The target is a thioredoxin family protein from Candidatus Lokiarchaeota.

Target sequence: MDQTNEKLKVDIYVPLDACACEWDKFINRVFETLTPYLNFIDYNTKNLNSEEAYNLNLHGKCVVIEGKKVISASYLLKNEITNILKEKGLI

Starting nanobody, numbered sequentially along the chain: DVQLVESGGGLVQPGGSLRLSCAASGFTSDSYFLGWFRQAPGKEREFIGGINWVTGSTYYAVSVKGRFTISRDNSKNTLYLQMNSLRPEDTAVYYCAAIDIRVSDSISGFNYWGQGTLVTVSS

Predicted structure:
């Protein structure tokens, strides 16, 4: 019944308070990397300038997977996502 | 406000083809991604694929391959879904949706939705 517990939580932290020109290419690239896997992902965009980001010790634009794995380089994201989804048996 | 209107649904025989259209209006920027979703009776809504409205690059769900093609007519602000070799399991309500890539959740976070168009594949 609760199919949402099987989805991989993926949070994208960018400085939403800043000019979008500073982060829009990053968030676009991340989203496009995720689109083939959207049926397996619970995707959120979050503010890097937030208490949540501070408590996670986040210093710049990044992707946080399952509240644990921090990926700052968007070109590595596809490999990380596919590896995790394969380990979970979802792809 | 972004408005999306699907058309082209209907009854089609197995093995047939159908092209769905999504007329889009109200865009205020180029940061949108437009996608197609479908929902079969009793099933969860499923992402099929989409297009980055800025680059024109198309993306497909890993579970959907080979039979569906997504395209855009730049002059008409229209998104298309070409469906070939249709099967009874493709029977669903098909939705056009848009997301502002800067601020949204995944499938449940797409901000704008059409009303849907029914595709029935049956002999």
């Amino acid at each position: 019944m609760d199919q949402t517990n099987e989805k991989l939580k993926v949070d994208i932290y960018v400085p939403l308070d800043a000019c979008a020109c500073e982060w829009d290419k990053f968030i676009n690239r991340v989203f496009e990397t995720l689109t083939p896997y959207l049926n397996f992902i619970d995707y959120n965009t979050k503010n890097l300038n937030s208490e949540e980001a501070y408590n996670l010790n986040l210093h710049g634009k990044c992707v946080v997977i399952e509240g644990k794995k921090v990926i700052s380089a968007s070109y590595l994201l596809k490999n990380e996502i596919t590896n995790i989804l394969k380990e979970k048996g979802l792809i | 406000d972004v408005q999306l209107v699907e058309s082209g649904g209907g009854l089609v025989q197995p093995g047939g083809s159908l092209r769905l259209s999504c007329a889009a209006s109200g865009f205020t920027s180029d940061s949108y991604f437009l996608g197609w979703f479908r929902q079969a009776p009793g099933k969860e809504r499923e992402f099929i694929g989409g297009i980055n409205w800025v680059t024109g690059s198309t993306y497909y769900a890993v579970s959907v391959k080979g039979r569906f093609t997504i395209s855009r007519d730049n002059s008409k602000n229209t998104l298309y879904l070409q469906m070939n070799s249709l099967r009874p399991e493709d029977t669903a309500v098909y939705y056009c949706a848009a997301i502002d890539i800067r601020v949204s959740d995944s499938i449940s976070g797409f901000n704008y939705w059409g009303q849907g168009t029914l595709v029935t594949v049956s002999s």

All structures and changes in binding described here come from computer prediction, not from laboratory measurement.

What does S104->D, in the binder's CDR3 loop, do to binding?

Result: The variant is predicted to bind far worse than the start, which remains the working design. S104 only grazes target T45, and with aspartate there the binder cannot be placed reliably. Losing so faint a contact explains little, so the added negative charge may be the problem.

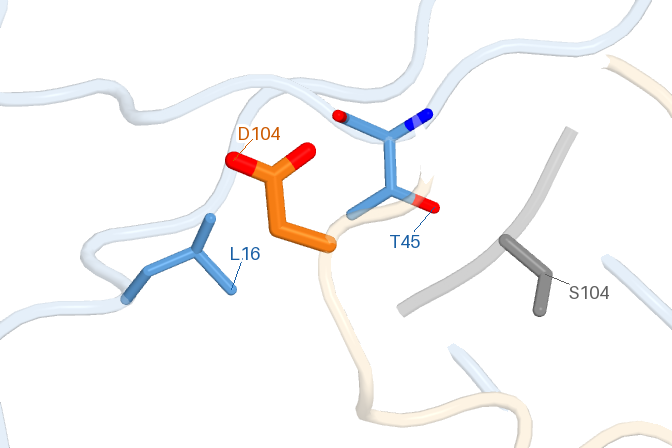
S104->D overlaid on the earlier pose near target L16 and T45, with the old side chain gray, the new one orange and target residues blue. Only one of the repeated predictions is pictured each time, with dashes for its possible hydrogen bonds; the discussion ignores those that don't recur across predictions.

How does the binder respond to Y59->N in CDR2?

Result: Predicted binding is about the same, and the mutation is not kept. Y59 hydrogen-bonds to target E32 and lies against both E32 and T35. Asparagine retains only the T35 contact, while binder N52 gains a hydrogen bond to target N28, which may offset the loss.

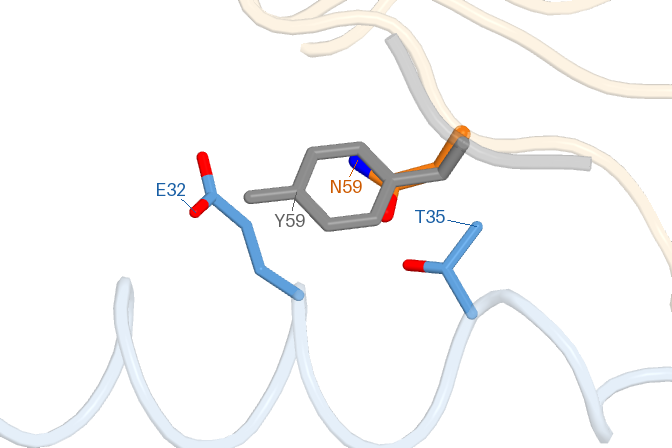
Y59->N beside target E32 and T35.

What happens when I107->F puts an aromatic ring into CDR3?

Result: This variant is predicted to bind about as well as the working design, which stays in place. I107 has no consistent contact with the target, and phenylalanine merely brushes target D42 and Y43. The larger side chain seems to find little surface to bury.

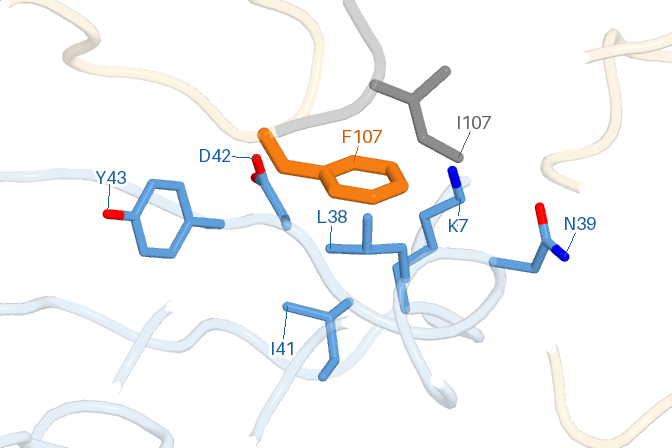
I107->F, with the old binder overlaid on the new pose, among target K7, L38, N39, I41, D42 and Y43.

What follows from trimming two side chains, with T55->S in CDR2 and S106->G in CDR3?

Result: The pair is predicted to bind worse and is dropped. Beforehand, T55 lightly touches target E32 and S106 has no regular partner; afterward, the complex is too uncertain to read. Glycine might loosen the loop, but the contacts do not show which mutation matters.

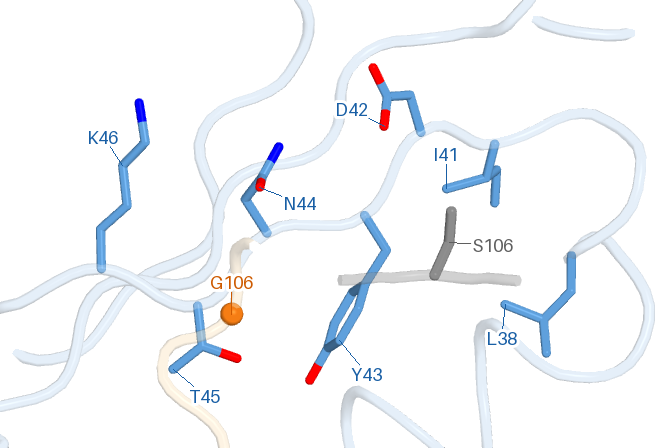
S106->G overlaid on the earlier pose, with target L38, I41, D42, Y43, N44, T45 and K46.

How do two serines fare, N52->S in CDR2 and I107->S in CDR3?

Result: There is little change in predicted binding, and neither is adopted. The hydrogen bond from N52 to target E32 fades to a slight touch, while S107 just reaches target N44 where isoleucine has no steady contact. Neither original side chain appears essential in this version of the binder.

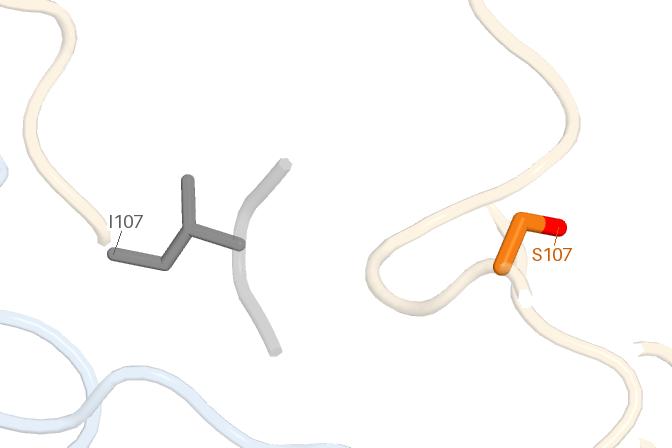
I107->S, with the old binder overlaid on the new pose and no target residue near enough to draw.

What is the effect of F33->L in CDR1 together with I107->T in CDR3?

Result: The binder is predicted to bind far worse, so both are discarded. F33 rests against F31 and T35 on a target helix, I107 has no settled contact, and the variant has no dependable placement. Since position 107 tolerates phenylalanine and serine, loss of the ring at 33 is the likelier cause, though it is not tested alone.

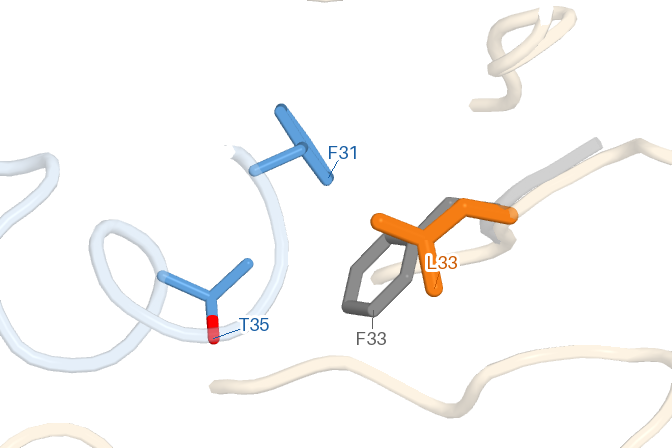
F33->L overlaid on the earlier pose beside target F31 and T35.

Does moving a side-chain branch, with I101->L in CDR3, make a difference?

Result: The leucine variant is predicted to bind better and becomes the working design. Both side chains sit against target N28 and F31, so the contacts alone do not explain the gain. Leucine is similarly hydrophobic but branches farther from the backbone, which may suit the shape of the helix surface.

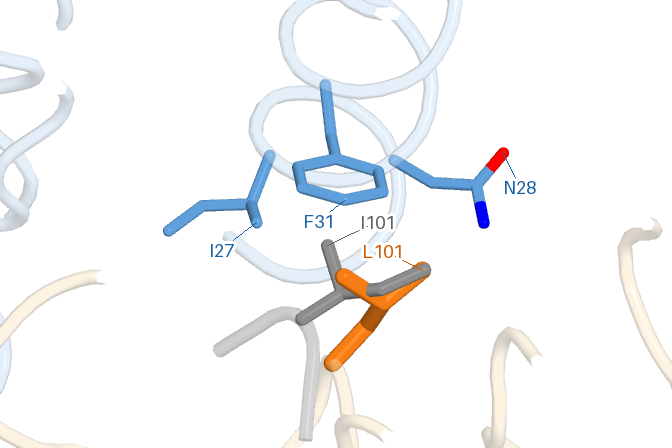
I101->L with target I27, N28 and F31.

What comes of pairing V54->S with T58->A in CDR2?

Result: Together they are predicted to bind better, and both join L101 in the working design. V54 has no steady contact, whereas S54 grazes target N28; position 58 has no regular partner before or after.

The larger changes lie in CDR3. Binder I99 now meets target Y43, L101 shifts from target N28 to I27, and G109 forms a backbone-to-backbone hydrogen bond with Y43 on a target strand. The benefit may therefore be indirect, through the seating of CDR3, and cannot be assigned to either mutation.

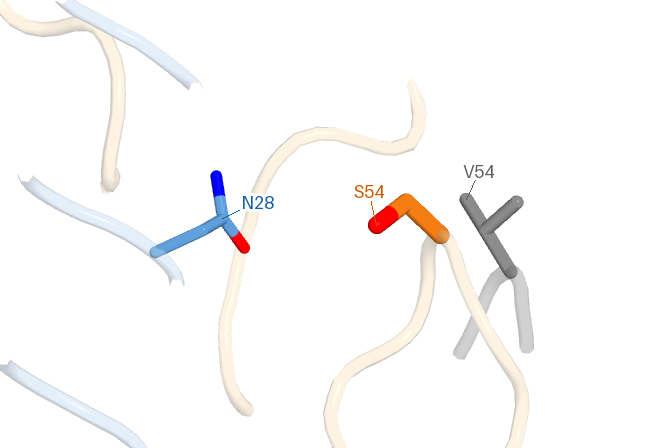
V54->S next to target N28.

How does the working design take F33->V in CDR1 with L101->M in CDR3?

Result: It is predicted to bind far worse, and F33 and L101 stay. Both touch target F31, with F33 also reaching target T35 and L101 target I27. No trustworthy complex emerges for the variant. A short valine and a flexible methionine may fit this hydrophobic patch poorly, but their effects cannot be separated.

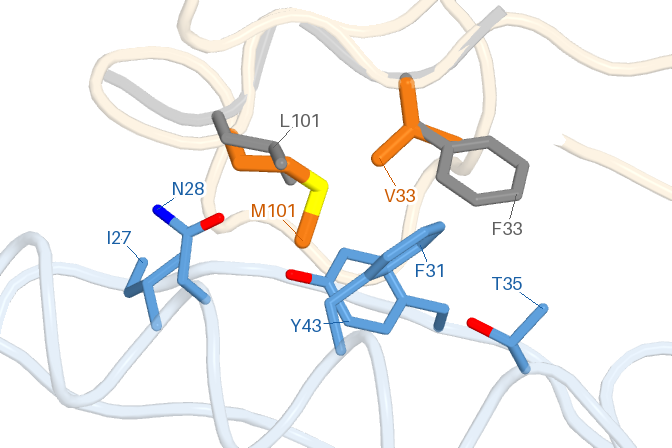
L101->M and F33->V overlaid on the earlier pose, with target I27, N28, F31, T35 and Y43.

What about F33->Y and L101->G at the same two binder positions?

Result: This combination is also predicted to bind far worse and is set aside. Its position on the target is uncertain, leaving no new contacts to compare. Glycine removes the side chain that covers target I27 and F31, while tyrosine adds a hydroxyl to the ring lying on F31 and T35. Either could upset the packing.

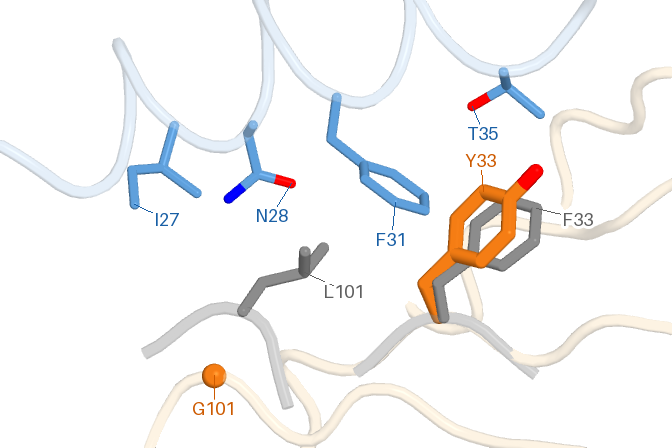
F33->Y and L101->G overlaid on the earlier pose, with target I27, N28, F31 and T35.

What happens when two CDR3 neighbours grow, through S108->H and G109->Y?

Result: The bulkier variant is predicted to bind worse and is not carried forward. S108 hydrogen-bonds to target N44, whereas histidine finds no lasting partner. Y109 lies against target Y43 but lacks the backbone hydrogen bond that glycine makes there. Binder I99 also leaves Y43, and I107 loses its hydrogen bonds to target T45. Small residues probably let this stretch lie close enough to pair with the target strand.

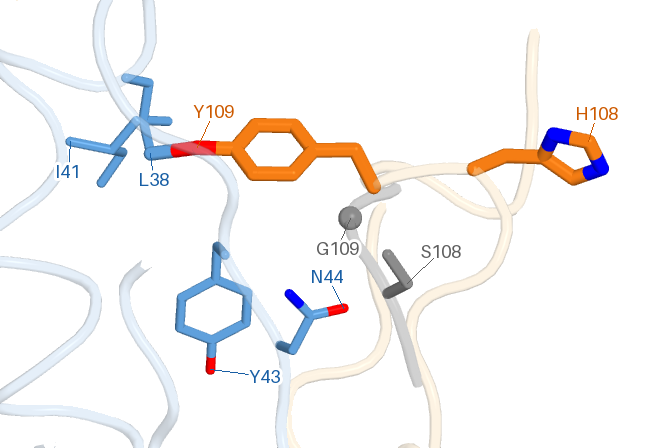
G109->Y and S108->H among target L38, I41, Y43 and N44.

Where does N52->S in CDR2 lead when combined with I107->A in CDR3?

Result: This step is predicted to bind worse, leaving the working design unchanged. N52 now hydrogen-bonds to target N28 and E32, while serine only skims E32. I107 rests on target T45 and bonds to it through the backbone, but alanine holds no steady contact. Binder Y59 also loses target T35, L101 loses I27, and G109 loses its bond to Y43.

The similar pairing of N52->S with I107->S is neutral in the starting design. Both positions make more contacts in the working design, so there may be more to lose.

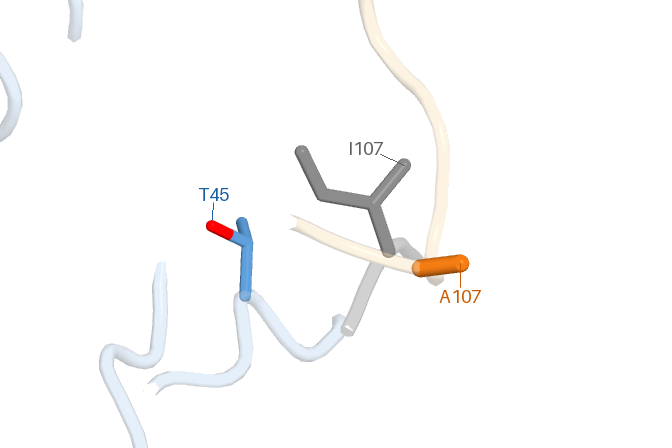
I107->A beside target T45.

How do the polar mutations F33->S in CDR1 and I107->N in CDR3 affect binding?

Result: With both, the binder is predicted to bind far worse, and neither is retained. The variant cannot be positioned with confidence. Serine lacks the ring that covers target F31 and T35, and asparagine may disturb the pairing of position 107 with target T45. Two separate parts of the interface could be suffering at once.

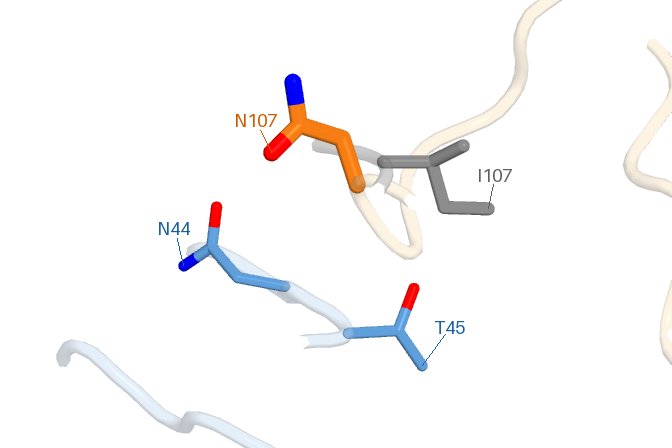
I107->N overlaid on the earlier pose near target N44 and T45.

What does Y59->N in CDR2 do alongside S104->E in CDR3?

Result: The variant is predicted to bind worse and is passed over. N59 keeps target T35 but gives up tyrosine's contacts with E32. E104 lies against target L16 and K46, where serine only brushes L16.

Elsewhere, binder S54 and the L101 backbone gain hydrogen bonds to target N28 and T45, respectively, and R102 moves its packing from target D24 to W23. Binder N52 loses its bond to target E32, and L101 leaves I27. Because Y59->N alone is neutral in the starting design and S104->D is unfavorable, negative charge at 104 is a plausible cause.

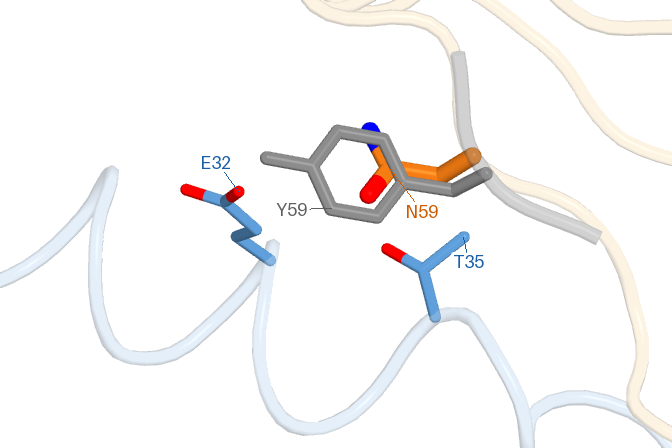
Y59->N with target E32 and T35.

What is the consequence of F110->L in CDR3?

Result: This single mutation is predicted to make the binder bind far worse, so F110 remains. The phenylalanine nestles against target F31 and L38, and the leucine variant yields no reliable arrangement. Hydrophobic character alone seems insufficient here; the ring's reach and flat face are probably needed.

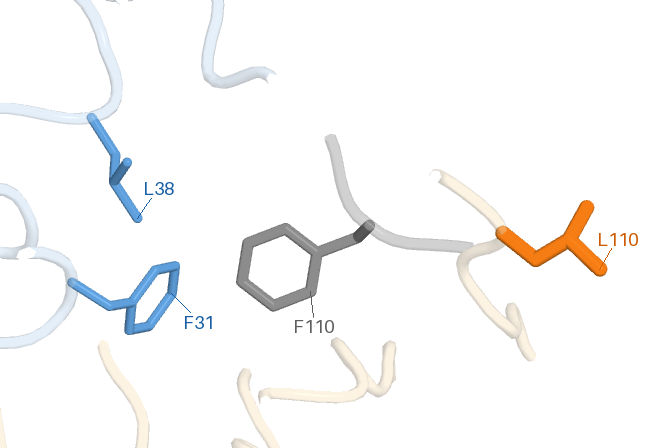
F110->L overlaid on the earlier pose beside target F31 and L38.

How does F33->Y in CDR1 fare with S106->A in CDR3?

Result: The pair is predicted to bind far worse and is left behind. F33 sits on target F31 and T35, while S106 only skirts target L16, T45, K46 and N47. The variant's own contacts are unresolved. With L101 intact this time, suspicion falls on a tyrosine hydroxyl that may be hard to bury, although S106->A could contribute.

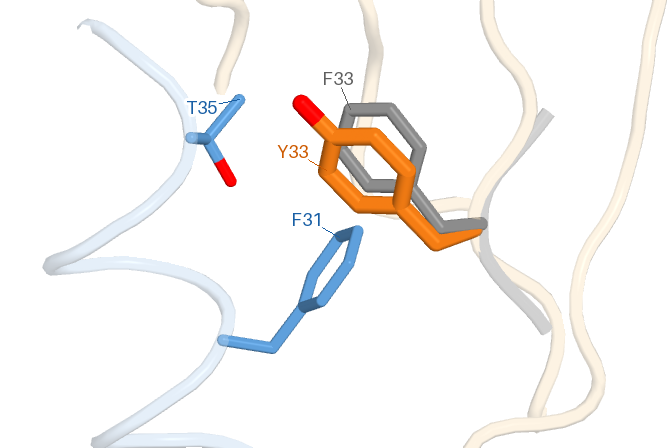
F33->Y overlaid on the earlier pose, with target F31 and T35.

What happens with Y59->S in CDR2 and S104->K in CDR3?

Result: The variant is predicted to bind better, and both mutations enter the working design. S59 still meets target T35 but lacks tyrosine's contacts with E32, and binder N52 loses its E32 hydrogen bond too. Where S104 just touches target L16, lysine hydrogen-bonds to the backbone of A18 in a target loop. A long, positively charged donor may suit this site, consistent with the poorer predictions for aspartate and glutamate, but neither mutation is tested alone.

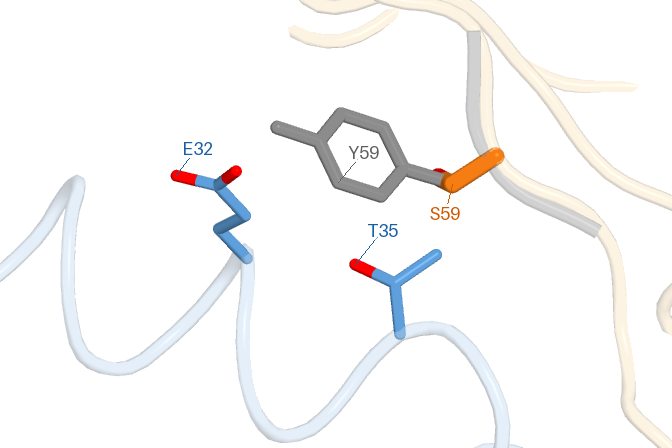
Y59->S beside target E32 and T35.

The best design of the series carries V54->S, T58->A, Y59->S, I101->L and S104->K. It is predicted to bind far better than the start, with a confidently modelled interface.

Final sequence: DVQLVESGGGLVQPGGSLRLSCAASGFTSDSYFLGWFRQAPGKEREFIGGINWSTGSASYAVSVKGRFTISRDNSKNTLYLQMNSLRPEDTAVYYCAAIDLRVKDSISGFNYWGQGTLVTVSS

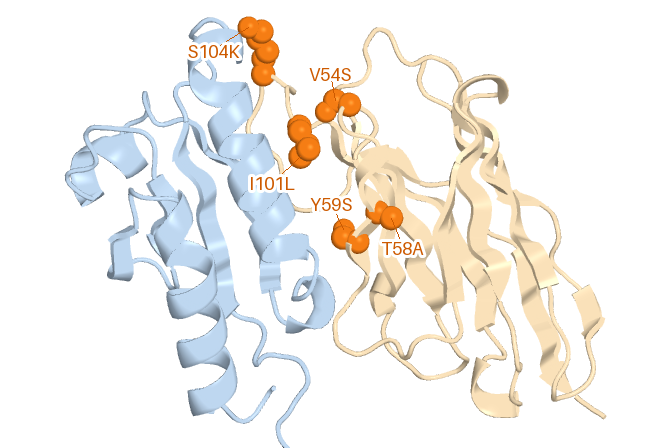
The whole final complex, with the target pale blue, the binder pale orange and side chains that differ from the start as orange spheres.

The predictions favor a binder that surrounds target F31 with hydrophobic side chains: phenylalanine at 33 and 110, isoleucine at 99 and leucine at 101. The framework extends this surface, with binder F47 on target T35 and L38, and V62 on target P36 and Y37. Along the target strand from Y43 to T45, they favor backbone pairing by binder I107 and G109, with a small hydrogen-bonding serine at 108. Binder R102 supplies a salt bridge to target D24, K104 a hydrogen bond to the A18 backbone, and N52 one to target N28. Position 59 can be small, and hydrogen bonds to target E32 appear dispensable.

The predictions argue against acidic residues at binder position 104, leucine at 110, and added bulk at 108 and 109 together. Replacing F33 also looks unwise, since every variant that does so is predicted to bind far worse, though each carries a second mutation.